# Reading an antibody interface on holo-[acyl-carrier-protein] synthase

One arginine stands out on this face of holo-[acyl-carrier-protein] synthase from Pseudomonadota: the starting antibody Fv meets it with both chains, touching its side chain and its backbone. The structures here are computed rather than measured, so every effect on binding is a prediction.

Target sequence: MSIYGIGTDICAIARIEEAVARFGDGFYERILTEKERSREWTVPKLARRWAIKESVSKALGCGIGAKVGFQDIDVYHDENGKPHCVVRGFEHLIIHVSASDDTAYASAFAVAETRDA

Starting Fv: VH: QVQLQESGPGLVKPSETLSLTCTVSGSSIRYDFWHWVRQPPGKGLEGLGVIFDPVSIKYNSALMSRVTISKDNSKSQVSLKMSSLTAADTAVYYCARVSLLDGKAVWGQGTTVTVSS VL: DIQMTQSPSSLSASLGDRVTISCSASQGISKYLNWYQQKPDGTVKLLIYYTSRLESGVPSRFSGSGSGTDYTLTISSLQPEDIATYYCQQNKEWSTTFGGGTKLEIK

Predicted complex (target, then binder):
């Protein structure tokens, strides 16, 4: 096993609130996968998800853009509430994510590693 | 500071394909919504489409059969192609960028396209 | 696409006047309505987003209101630099559409 990359991001919750105000219902469509949109979203939850997706793209060495977009990153939780992440085109990696927020900020951390043989 | 420069032919013949580029300086084109908007002489603004990333593109439904928008991060360029031109496509063509994070909109100065034999 | 109807198409007013411009959508747009200013030289500037939120650097004499399908832009005291064409734009759908514009002139 070896670390492929790491990434972190800090996201002001107020900026996500402003983005929802500026970009409307389409913000959710641009940021969340179809599976993710089936759940209930608050602005703090959205900020955490934004920070997670940013962190994941940084761990992959590219950032959000042509190689990896927001729709390519699918985040789900297991029965214990632990977040998991799958990225289109990087299914050969194990991607670990963690996120937290307080009243003003959300933060996230991502580690991408190679699978055991 | 983000600056936008539209470029392309000033005169194009009917039935041909218009090809315009918008070159971005002062920032990467990551995290941005890119609009193409046109304004026929003496008329109002008409949106042609919006691109965020390769899988997040929306077109004006009246024009979508003729319009293609693309984005090349390595060249910091956003492109417009419009086929089957007629005199009705004579207009000033603008590119515009809206940042997903801060919502700030920047418009190019526009480029005049005349469709004439 | 959601159709935007803007009225009046042109308007003439005196300095210091209160000016109101109307915009109507073909369906509810949940306050996802923006206002743009196009100066005579062709430059375009966002004034207001989400019905009533002022863009940074926009004078406080500009305000917006509305809900559902009906929206307004108000200039509380018309200034000489406000000579422009004003456009509403819905962004409920991110393929967005513009109103027909209102050309504002000063008497």
């Amino acid at each position: 096993m070896s670390i492929y990359g790491i990434g972190t991001d800090i996201c002001a919750i107020a900026r996500i609130e402003e983005a929802v105000a500026r970009f409307g219902d389409g913000f959710y469509e641009r940021i969340l996968t179809e599976k993710e949109r089936s759940r209930e979203w608050t602005v703090p939850k959205l900020a955490r998800r934004w920070a997670i997706k940013e962190s994941v793209s940084k761990a992959l060495g590219c950032g959000i853009g042509a190689k990896v977009g927001f729709q390519d990153i699918d985040v789900y939780h297991d029965e214990n509430g632990k977040p998991h992440c799958v990225v289109r085109g990087f299914e050969h990696l194990i991607i670990h994510v963690s996120a937290s927020d307080d009243t003003a900020y959300a933060s996230a951390f991502a580690v991408a590693e190679t699978r055991d043989a | 500071q983000v600056q936008l420069q539209e470029s392309g032919p000033g005169l194009v013949k009917p039935s041909e394909t218009l090809s315009l580029t918008c070159t971005v300086s002062g920032s990467s084109i990551r995290y941005d919504f890119w609009h193409w908007v046109r304004q026929p002489p003496g008329k109002g603004l008409e949106g042609l489409g919006v691109i965020f990333d390769p899988v997040s593109i929306k077109y004006n439904s009246a024009l979508m059969s003729r319009v293609t928008i693309s984005k090349d991060n390595s060249k910091s360029q956003v492109s417009l192609k419009m086929s089957s031109l007629t005199a009705a496509d004579t207009a000033v063509y603008y590119c515009a960028r809206v940042s997903l994070l801060d919502g700030k909109a920047v418009w190019g100065q526009g480029t005049t396209v005349t469709v004439s034999s | 696409d959601i159709q935007m109807t803007q009225s009046p198409s042109s308007l003439s007013a005196s300095l210091g006047d209160r000016v109101t411009i109307s915009c109507s959508a073909s369906q509810g747009i949940s306050k996802y309505l923006n206002w743009y200013q196009q100066k005579p030289d062709g430059t375009v500037k966002l004034l207001i987003y989400y019905t009533s939120r002022l863009e940074s650097g926009v004078p406080s004499r500009f305000s917006g209101s509305g809900s559902g399908t009906d929206y307004t832009l108000t200039i509380s005291s018309l200034q000489p630099e406000d000579i422009a064409t004003y456009y509403c734009q819905q962004n409920k759908e991110w393929s967005t559409t513009f109103g027909g514009g209102t050309k504002l002139e000063i008497k």

H: and L: mark the binder's heavy and light chains, and residues without a prefix are the target's. Numbering runs sequentially along each chain, not by an antibody scheme.

That arginine is Arg22. The light chain covers it and the neighboring acids Glu17, Glu18 and Asp25, while the heavy chain reaches Phe23, Phe27, Trp50 and Phe70. Both chains touch Arg30. Each round modifies the best design so far, called the template.

## Round 1

Would the binder bind better or worse after H:Gly103Thr and L:Trp94Glu?

Prediction: Better, and this design becomes the template.

In CDR-L3, tryptophan packs against Gly26 and Arg30. Glutamate keeps that packing and adds a salt bridge to Arg30, which plausibly outweighs its closeness to the like-charged Glu29. In CDR-H3, threonine preserves glycine's backbone hydrogen bond to Arg22. The backbones of H:Val50 and H:Ser56 also gain hydrogen bonds to Arg30. The two replacements' contributions cannot be separated.

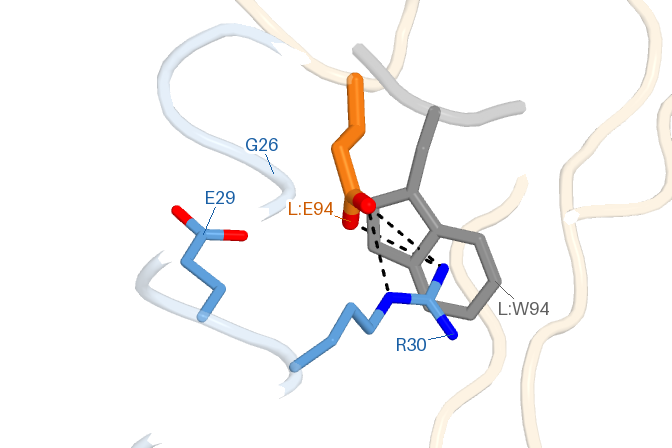
L:Trp94Glu near Gly26, Glu29 and Arg30, with the old side chain gray, the new one orange and target residues blue. In every panel, a dashed line is a polar contact in that particular model; the text counts only contacts that most of the models share.

## Round 2

Can you tell if H:Tyr31Phe, H:Phe33Leu and H:Ile57Thr compromise binding?

Prediction: No, binding is about the same. The template stays.

In CDR-H1, removing the hydroxyl of H:Tyr31 costs its hydrogen bond to Glu54, and the ring keeps Ile64 but leaves Phe70. The smaller H:Leu33 holds Phe23 but loses Arg30. H:Thr57, in CDR-H2, gives up a faint touch on Arg30, and the new backbone bonds to that arginine vanish. The contacts do not explain why these losses cost so little.

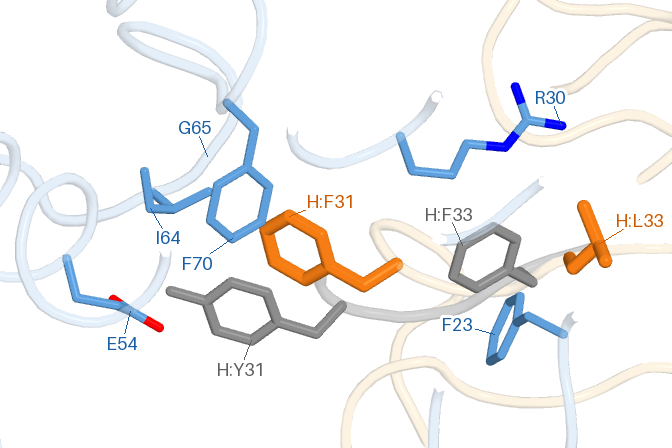
H:Tyr31Phe and H:Phe33Leu with Phe23, Arg30, Glu54, Ile64 and Phe70.

## Round 3

Do H:Phe52Tyr, L:Tyr50Ile and L:Glu55Tyr reduce the binder's affinity for the target?

Prediction: Yes, affinity seems to fall sharply. The template stays.

In the template, H:Phe52 of CDR-H2 packs against Arg30 and Phe70. In CDR-L2, L:Tyr50 rests on Ala21 and L:Glu55 forms a salt bridge with Arg22. The variant has no reliable modeled placement, so its contacts are unknown. Removing the charge that pairs with Arg22 is one plausible cause.

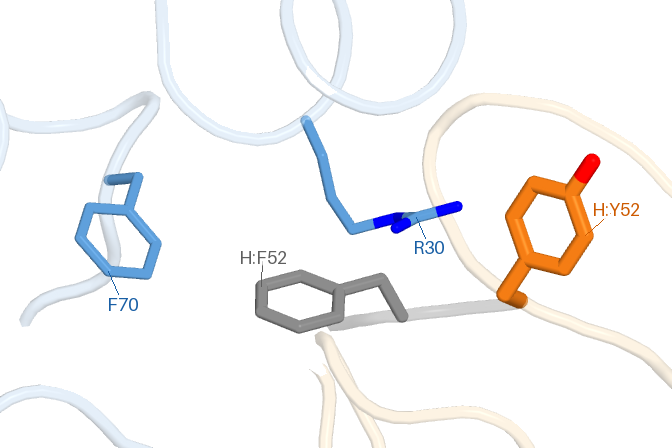
H:Phe52Tyr with Arg30 and Phe70.

## Round 4

Would binding be better or worse after H:Thr103Asp and L:Asn91Ser?

Prediction: Much worse, apparently. The template stays.

Both original residues hydrogen-bond to Arg22: H:Thr103 through its own backbone, and L:Asn91 of CDR-L3 to the arginine's backbone. The variant again cannot be placed with confidence. Serine may be too short to replace asparagine, or aspartate may fit poorly where threonine sits.

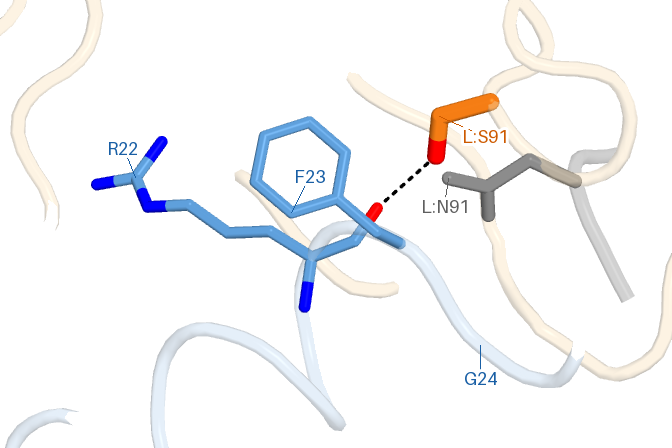
L:Asn91Ser beside Arg22, Phe23 and Gly24.

## Round 5

Can you tell if H:Leu101Thr, L:Tyr32Phe and L:Thr96His compromise binding?

Prediction: They don't; they strengthen it. All three enter the template.

In CDR-L1, phenylalanine keeps tyrosine's packing on Val20 and Gly24 and extends it to Asp25, suggesting that the ring matters more than the hydroxyl. L:His96 in CDR-L3 grazes Phe23, where threonine has no lasting contact. H:Thr101 in CDR-H3 gives up leucine's marginal touch on Arg15, and H:Val50 loses its backbone bond to Arg30. These small changes single out no cause.

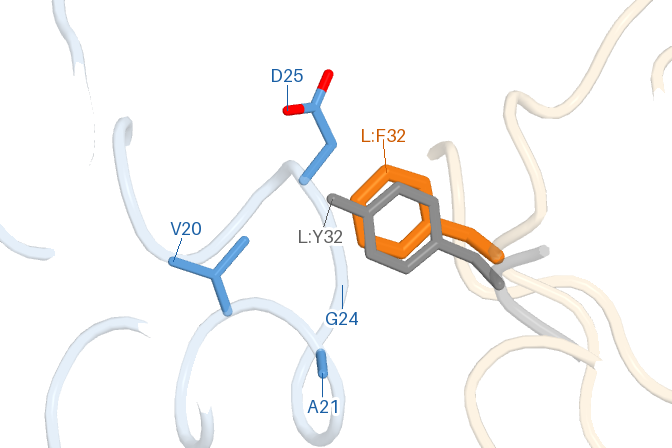
L:Tyr32Phe with Val20, Ala21, Gly24 and Asp25.

## Round 6

Do H:Asp53Glu and L:Ser95Pro reduce affinity?

Prediction: No, affinity seems to increase. Both are carried into the template.

Neither position, in CDR-H2 and CDR-L3 respectively, holds a steady contact with the target before or after. Nearby, L:Glu94 leaves Gly26 and moves away from Glu29. Proline restricts the backbone and might steady that glutamate clear of repulsion, but direct contacts do not account for the gain.

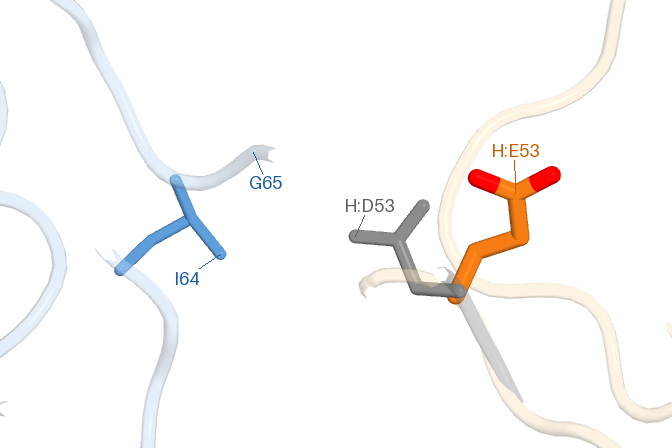
H:Asp53Glu near Ile64 and Gly65.

## Round 7

Would the binder do better or worse with H:Phe52Tyr, H:Lys58Arg and H:Val98Ala?

Prediction: Worse, apparently. The template stays.

H:Phe52 now packs against Arg30, Ile31 and Phe70, whereas tyrosine only brushes Glu29 and Arg30. Also in CDR-H2, arginine keeps the salt bridge from H:Lys58 to Glu29 but loses its packing on Arg30. In CDR-H3, H:Ala98 touches Phe23 where valine touches Arg22. Elsewhere, H:Phe33 loses Phe27, L:Phe32 loses Asp25, and L:Glu94 nears Glu29 again. Poorer hydrophobic packing is a likely contributor.

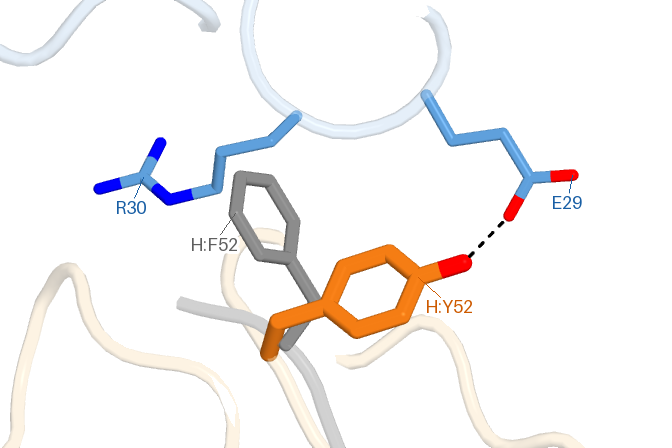
H:Phe52Tyr with Glu29 and Arg30, the old binder laid onto the new pose.

## Round 8

Can you tell if H:Phe52Tyr and L:Glu94Trp compromise binding?

Prediction: Yes, binding is compromised. The template stays.

The binder shifts on the target. H:Tyr52 hydrogen-bonds to Glu29 and still touches Arg30, but leaves Ile31 and Phe70. The restored tryptophan trades the Arg30 salt bridge for hydrogen bonds to Asp25 and Glu29. H:Phe33 loses Phe27 and H:Leu100 loses Ala19. The new polar contacts apparently do not repay the lost packing and charge pairing.

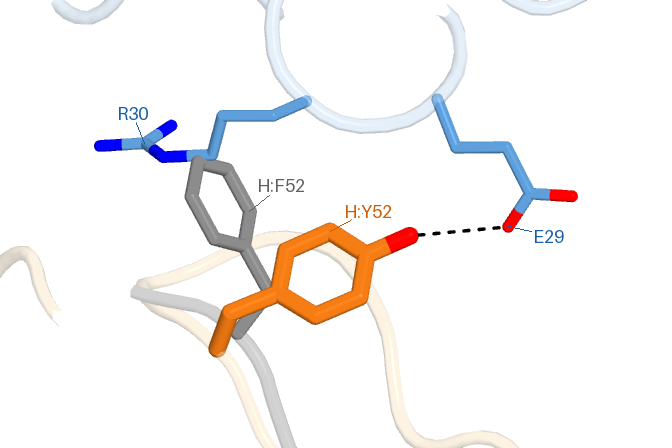
H:Phe52Tyr with Glu29 and Arg30, the old binder overlaid on the new pose.

## Round 9

Do H:Ile29Leu and H:Lys58Arg reduce affinity?

Prediction: No, affinity seems steady. The template stays.

Neither isoleucine nor leucine at H:29, in CDR-H1, makes lasting contact with the target. H:Arg58 preserves the Glu29 salt bridge, though it exchanges lysine's packing on Arg30 for a close approach of like charges. Either basic side chain appears adequate here.

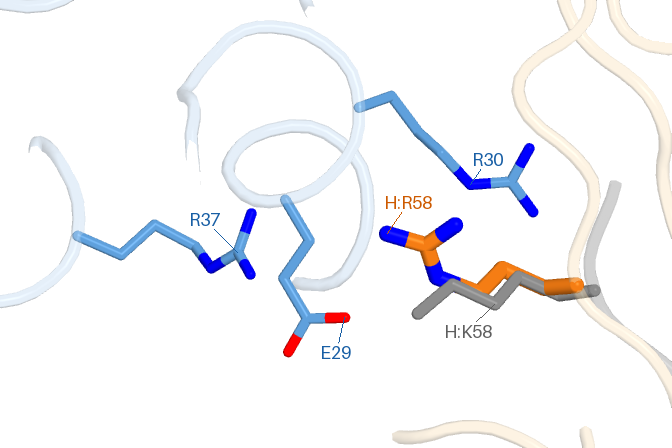
H:Lys58Arg with Glu29, Arg30 and Arg37.

## Round 10

Would binding be better or worse after H:Lys58Phe and H:Thr103Asn?

Prediction: Far worse, it appears. The template stays.

Phenylalanine has no charge to offer Glu29 and scarcely reaches it, so the salt bridge goes, along with the packing on Arg30. H:Asn103 keeps the backbone bond to Arg22. The lost charge pair is the visible explanation, but both designs that replace H:Thr103 fare badly, so asparagine may share the blame.

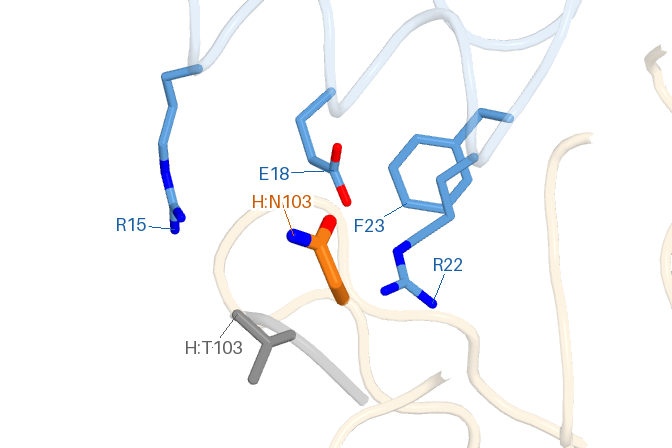
H:Thr103Asn with Arg15, Glu18, Arg22 and Phe23, the old binder laid onto the new pose.

## Round 11

Can you tell if H:Phe52Tyr, L:Tyr50Phe and L:Lys92Phe compromise binding?

Prediction: Yes, severely. The template stays.

H:Tyr52 retains only Arg30, while L:Phe50 rests on Ala21 as tyrosine does. In CDR-L3, L:Phe92 reduces lysine's salt bridge with Asp25 to a glancing touch. L:Glu94 also loses its bridge to Arg30, and gains a backbone bond to Asp25 that comes with like charges close together. Disrupted charge pairing probably compounds the lost packing.

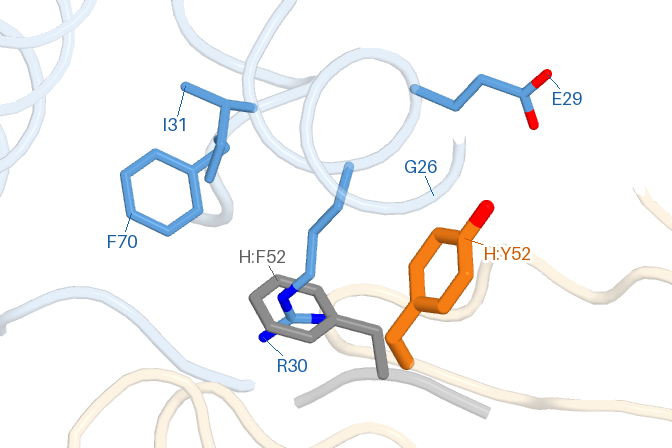
H:Phe52Tyr with Gly26, Glu29, Arg30, Ile31 and Phe70.

## Round 12

Do H:Phe52Tyr and H:Lys58Arg reduce affinity?

Prediction: Yes, affinity seems to decrease. The template stays.

Tyrosine again keeps Arg30 but loses Ile31 and Phe70, while arginine keeps the Glu29 bridge without packing on Arg30. H:Leu100 loses Ala19 and L:Phe32 loses Asp25. Since H:Lys58Arg is tolerated in round 9, suspicion falls on tyrosine. Its hydroxyl may be hard to bury against these nonpolar residues.

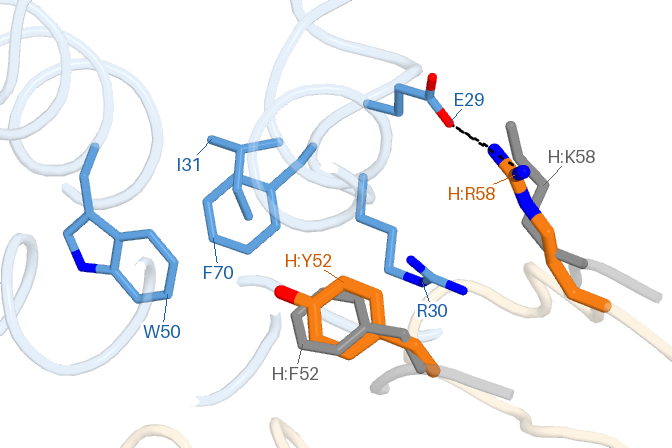
H:Phe52Tyr and H:Lys58Arg with Glu29, Arg30, Ile31 and Phe70.

## Round 13

Would the binder bind better or worse after H:Ser56Asp, L:Tyr50Met and L:Glu94Ser?

Prediction: Worse, apparently. The template stays.

In CDR-H2, aspartate packs against Arg30, which serine only skims, but forms no salt bridge. Methionine keeps the Ala21 contact. L:Ser94 gives up the Arg30 bridge and makes a backbone bond to Asp25, while L:Phe32 loses its packing there. With round 8, this suggests that Arg30 is best served by an acid at L:94, though neither round isolates the effect.

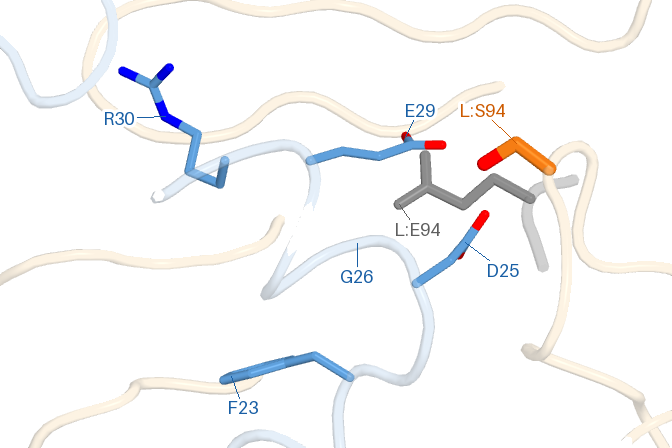
L:Glu94Ser with Asp25, Gly26, Glu29 and Arg30.

## Round 14

Can you tell if H:Phe52Tyr and H:Pro54Glu compromise binding?

Prediction: Yes, binding is weakened. The template stays.

Tyrosine stays near Arg30, Ile31 and Phe70 but touches them only lightly. At H:54, in the same loop, proline packs against the target's loop residue Gly65, whereas glutamate finds no steady partner. Either loss could loosen the hold of CDR-H2.

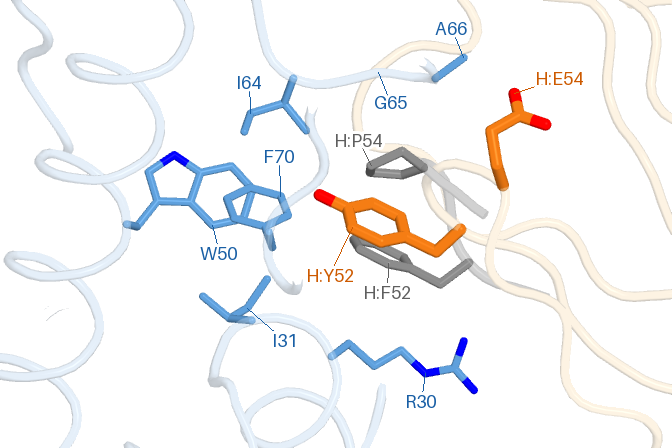
H:Phe52Tyr and H:Pro54Glu with Arg30, Ile31, Gly65 and Phe70.

## Round 15

Do H:Pro54Glu and H:Val98Ala reduce affinity?

Prediction: No, affinity seems steady. The template stays.

Each position changes partners: H:54 from Gly65 to Ala66, and H:98 from Arg22 to Phe23. Both replacements appear tolerable with H:Phe52 in place, which further implicates tyrosine in rounds 7 and 14.

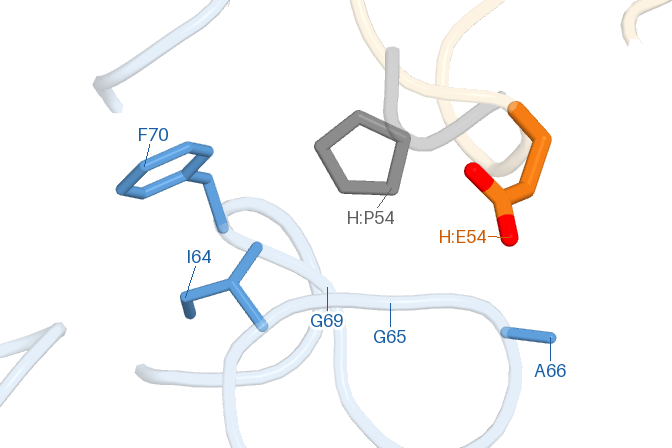
H:Pro54Glu near Ile64, Gly65, Ala66 and Phe70.

## Round 16

Would binding be better or worse after H:Val50Glu and L:Tyr49Lys?

Prediction: Much worse, apparently. The template stays.

The framework residue L:Tyr49 hydrogen-bonds to Glu18 and Arg22 and packs against both, as well as Ala21. Lysine gains a salt bridge to Glu18, but loses the Ala21 and Arg22 packing and brings a positive charge close to Arg22. L:Glu55 also ends up near the like-charged Glu18. In CDR-H2, H:Glu50 hardly reaches Arg30, just like valine, so its charge may go unpaired. Tyrosine probably suits this mixed-charge patch because it can bond to both acid and base.

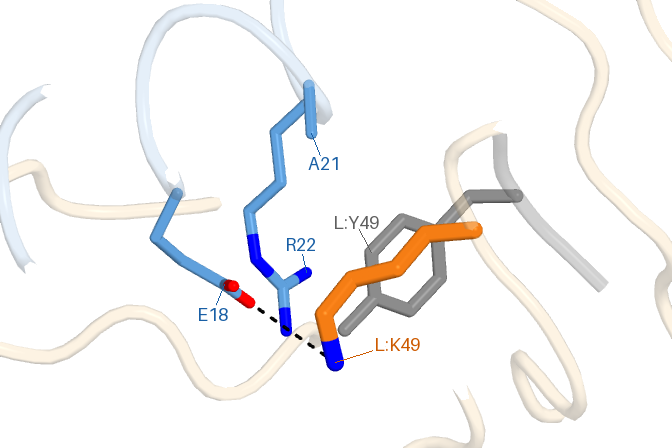
L:Tyr49Lys with Glu18, Ala21 and Arg22.

## The final design

The round 6 design is the best overall. It is predicted to bind far better than the start, with moderate confidence in its modeled interface. It carries H:Asp53Glu, H:Leu101Thr, H:Gly103Thr, L:Tyr32Phe, L:Trp94Glu, L:Ser95Pro and L:Thr96His.

Final Fv: VH: QVQLQESGPGLVKPSETLSLTCTVSGSSIRYDFWHWVRQPPGKGLEGLGVIFEPVSIKYNSALMSRVTISKDNSKSQVSLKMSSLTAADTAVYYCARVSLTDTKAVWGQGTTVTVSS VL: DIQMTQSPSSLSASLGDRVTISCSASQGISKFLNWYQQKPDGTVKLLIYYTSRLESGVPSRFSGSGSGTDYTLTISSLQPEDIATYYCQQNKEEPHTFGGGTKLEIK

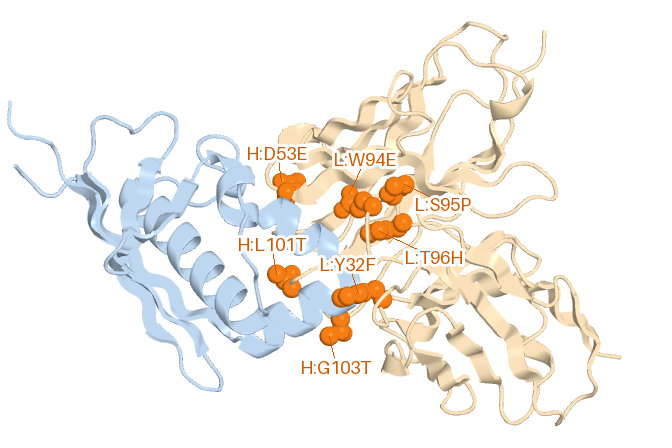
The final complex, with the target pale blue, the binder pale orange and side chains that differ from the start as orange spheres.

## What this target wants

The predictions favor keeping Arg22 surrounded, with tyrosine at L:49, glutamate at L:55, asparagine at L:91 and threonine at H:103. They also favor matched charges along the helices: L:Glu94 for Arg30, L:Lys92 for Asp25, and lysine or arginine at H:58 for Glu29. L:Arg53 pairs with Glu17 and Glu18, although no round varies it.

Among the nonpolar contacts, the clearest predicted preference is phenylalanine at H:52, against Ile31 and Phe70. L:Phe32, L:Tyr50 and H:Leu100 supply further packing. H:Tyr31 and H:Phe33 do too, but tolerate conservative replacement, and H:54 and H:98 also appear forgiving.

The predictions argue against a hydroxyl at H:52, a positive charge at L:49, and uncharged replacements for the salt-bridging residues. Because the replacements always come in groups, each of these preferences remains an inference.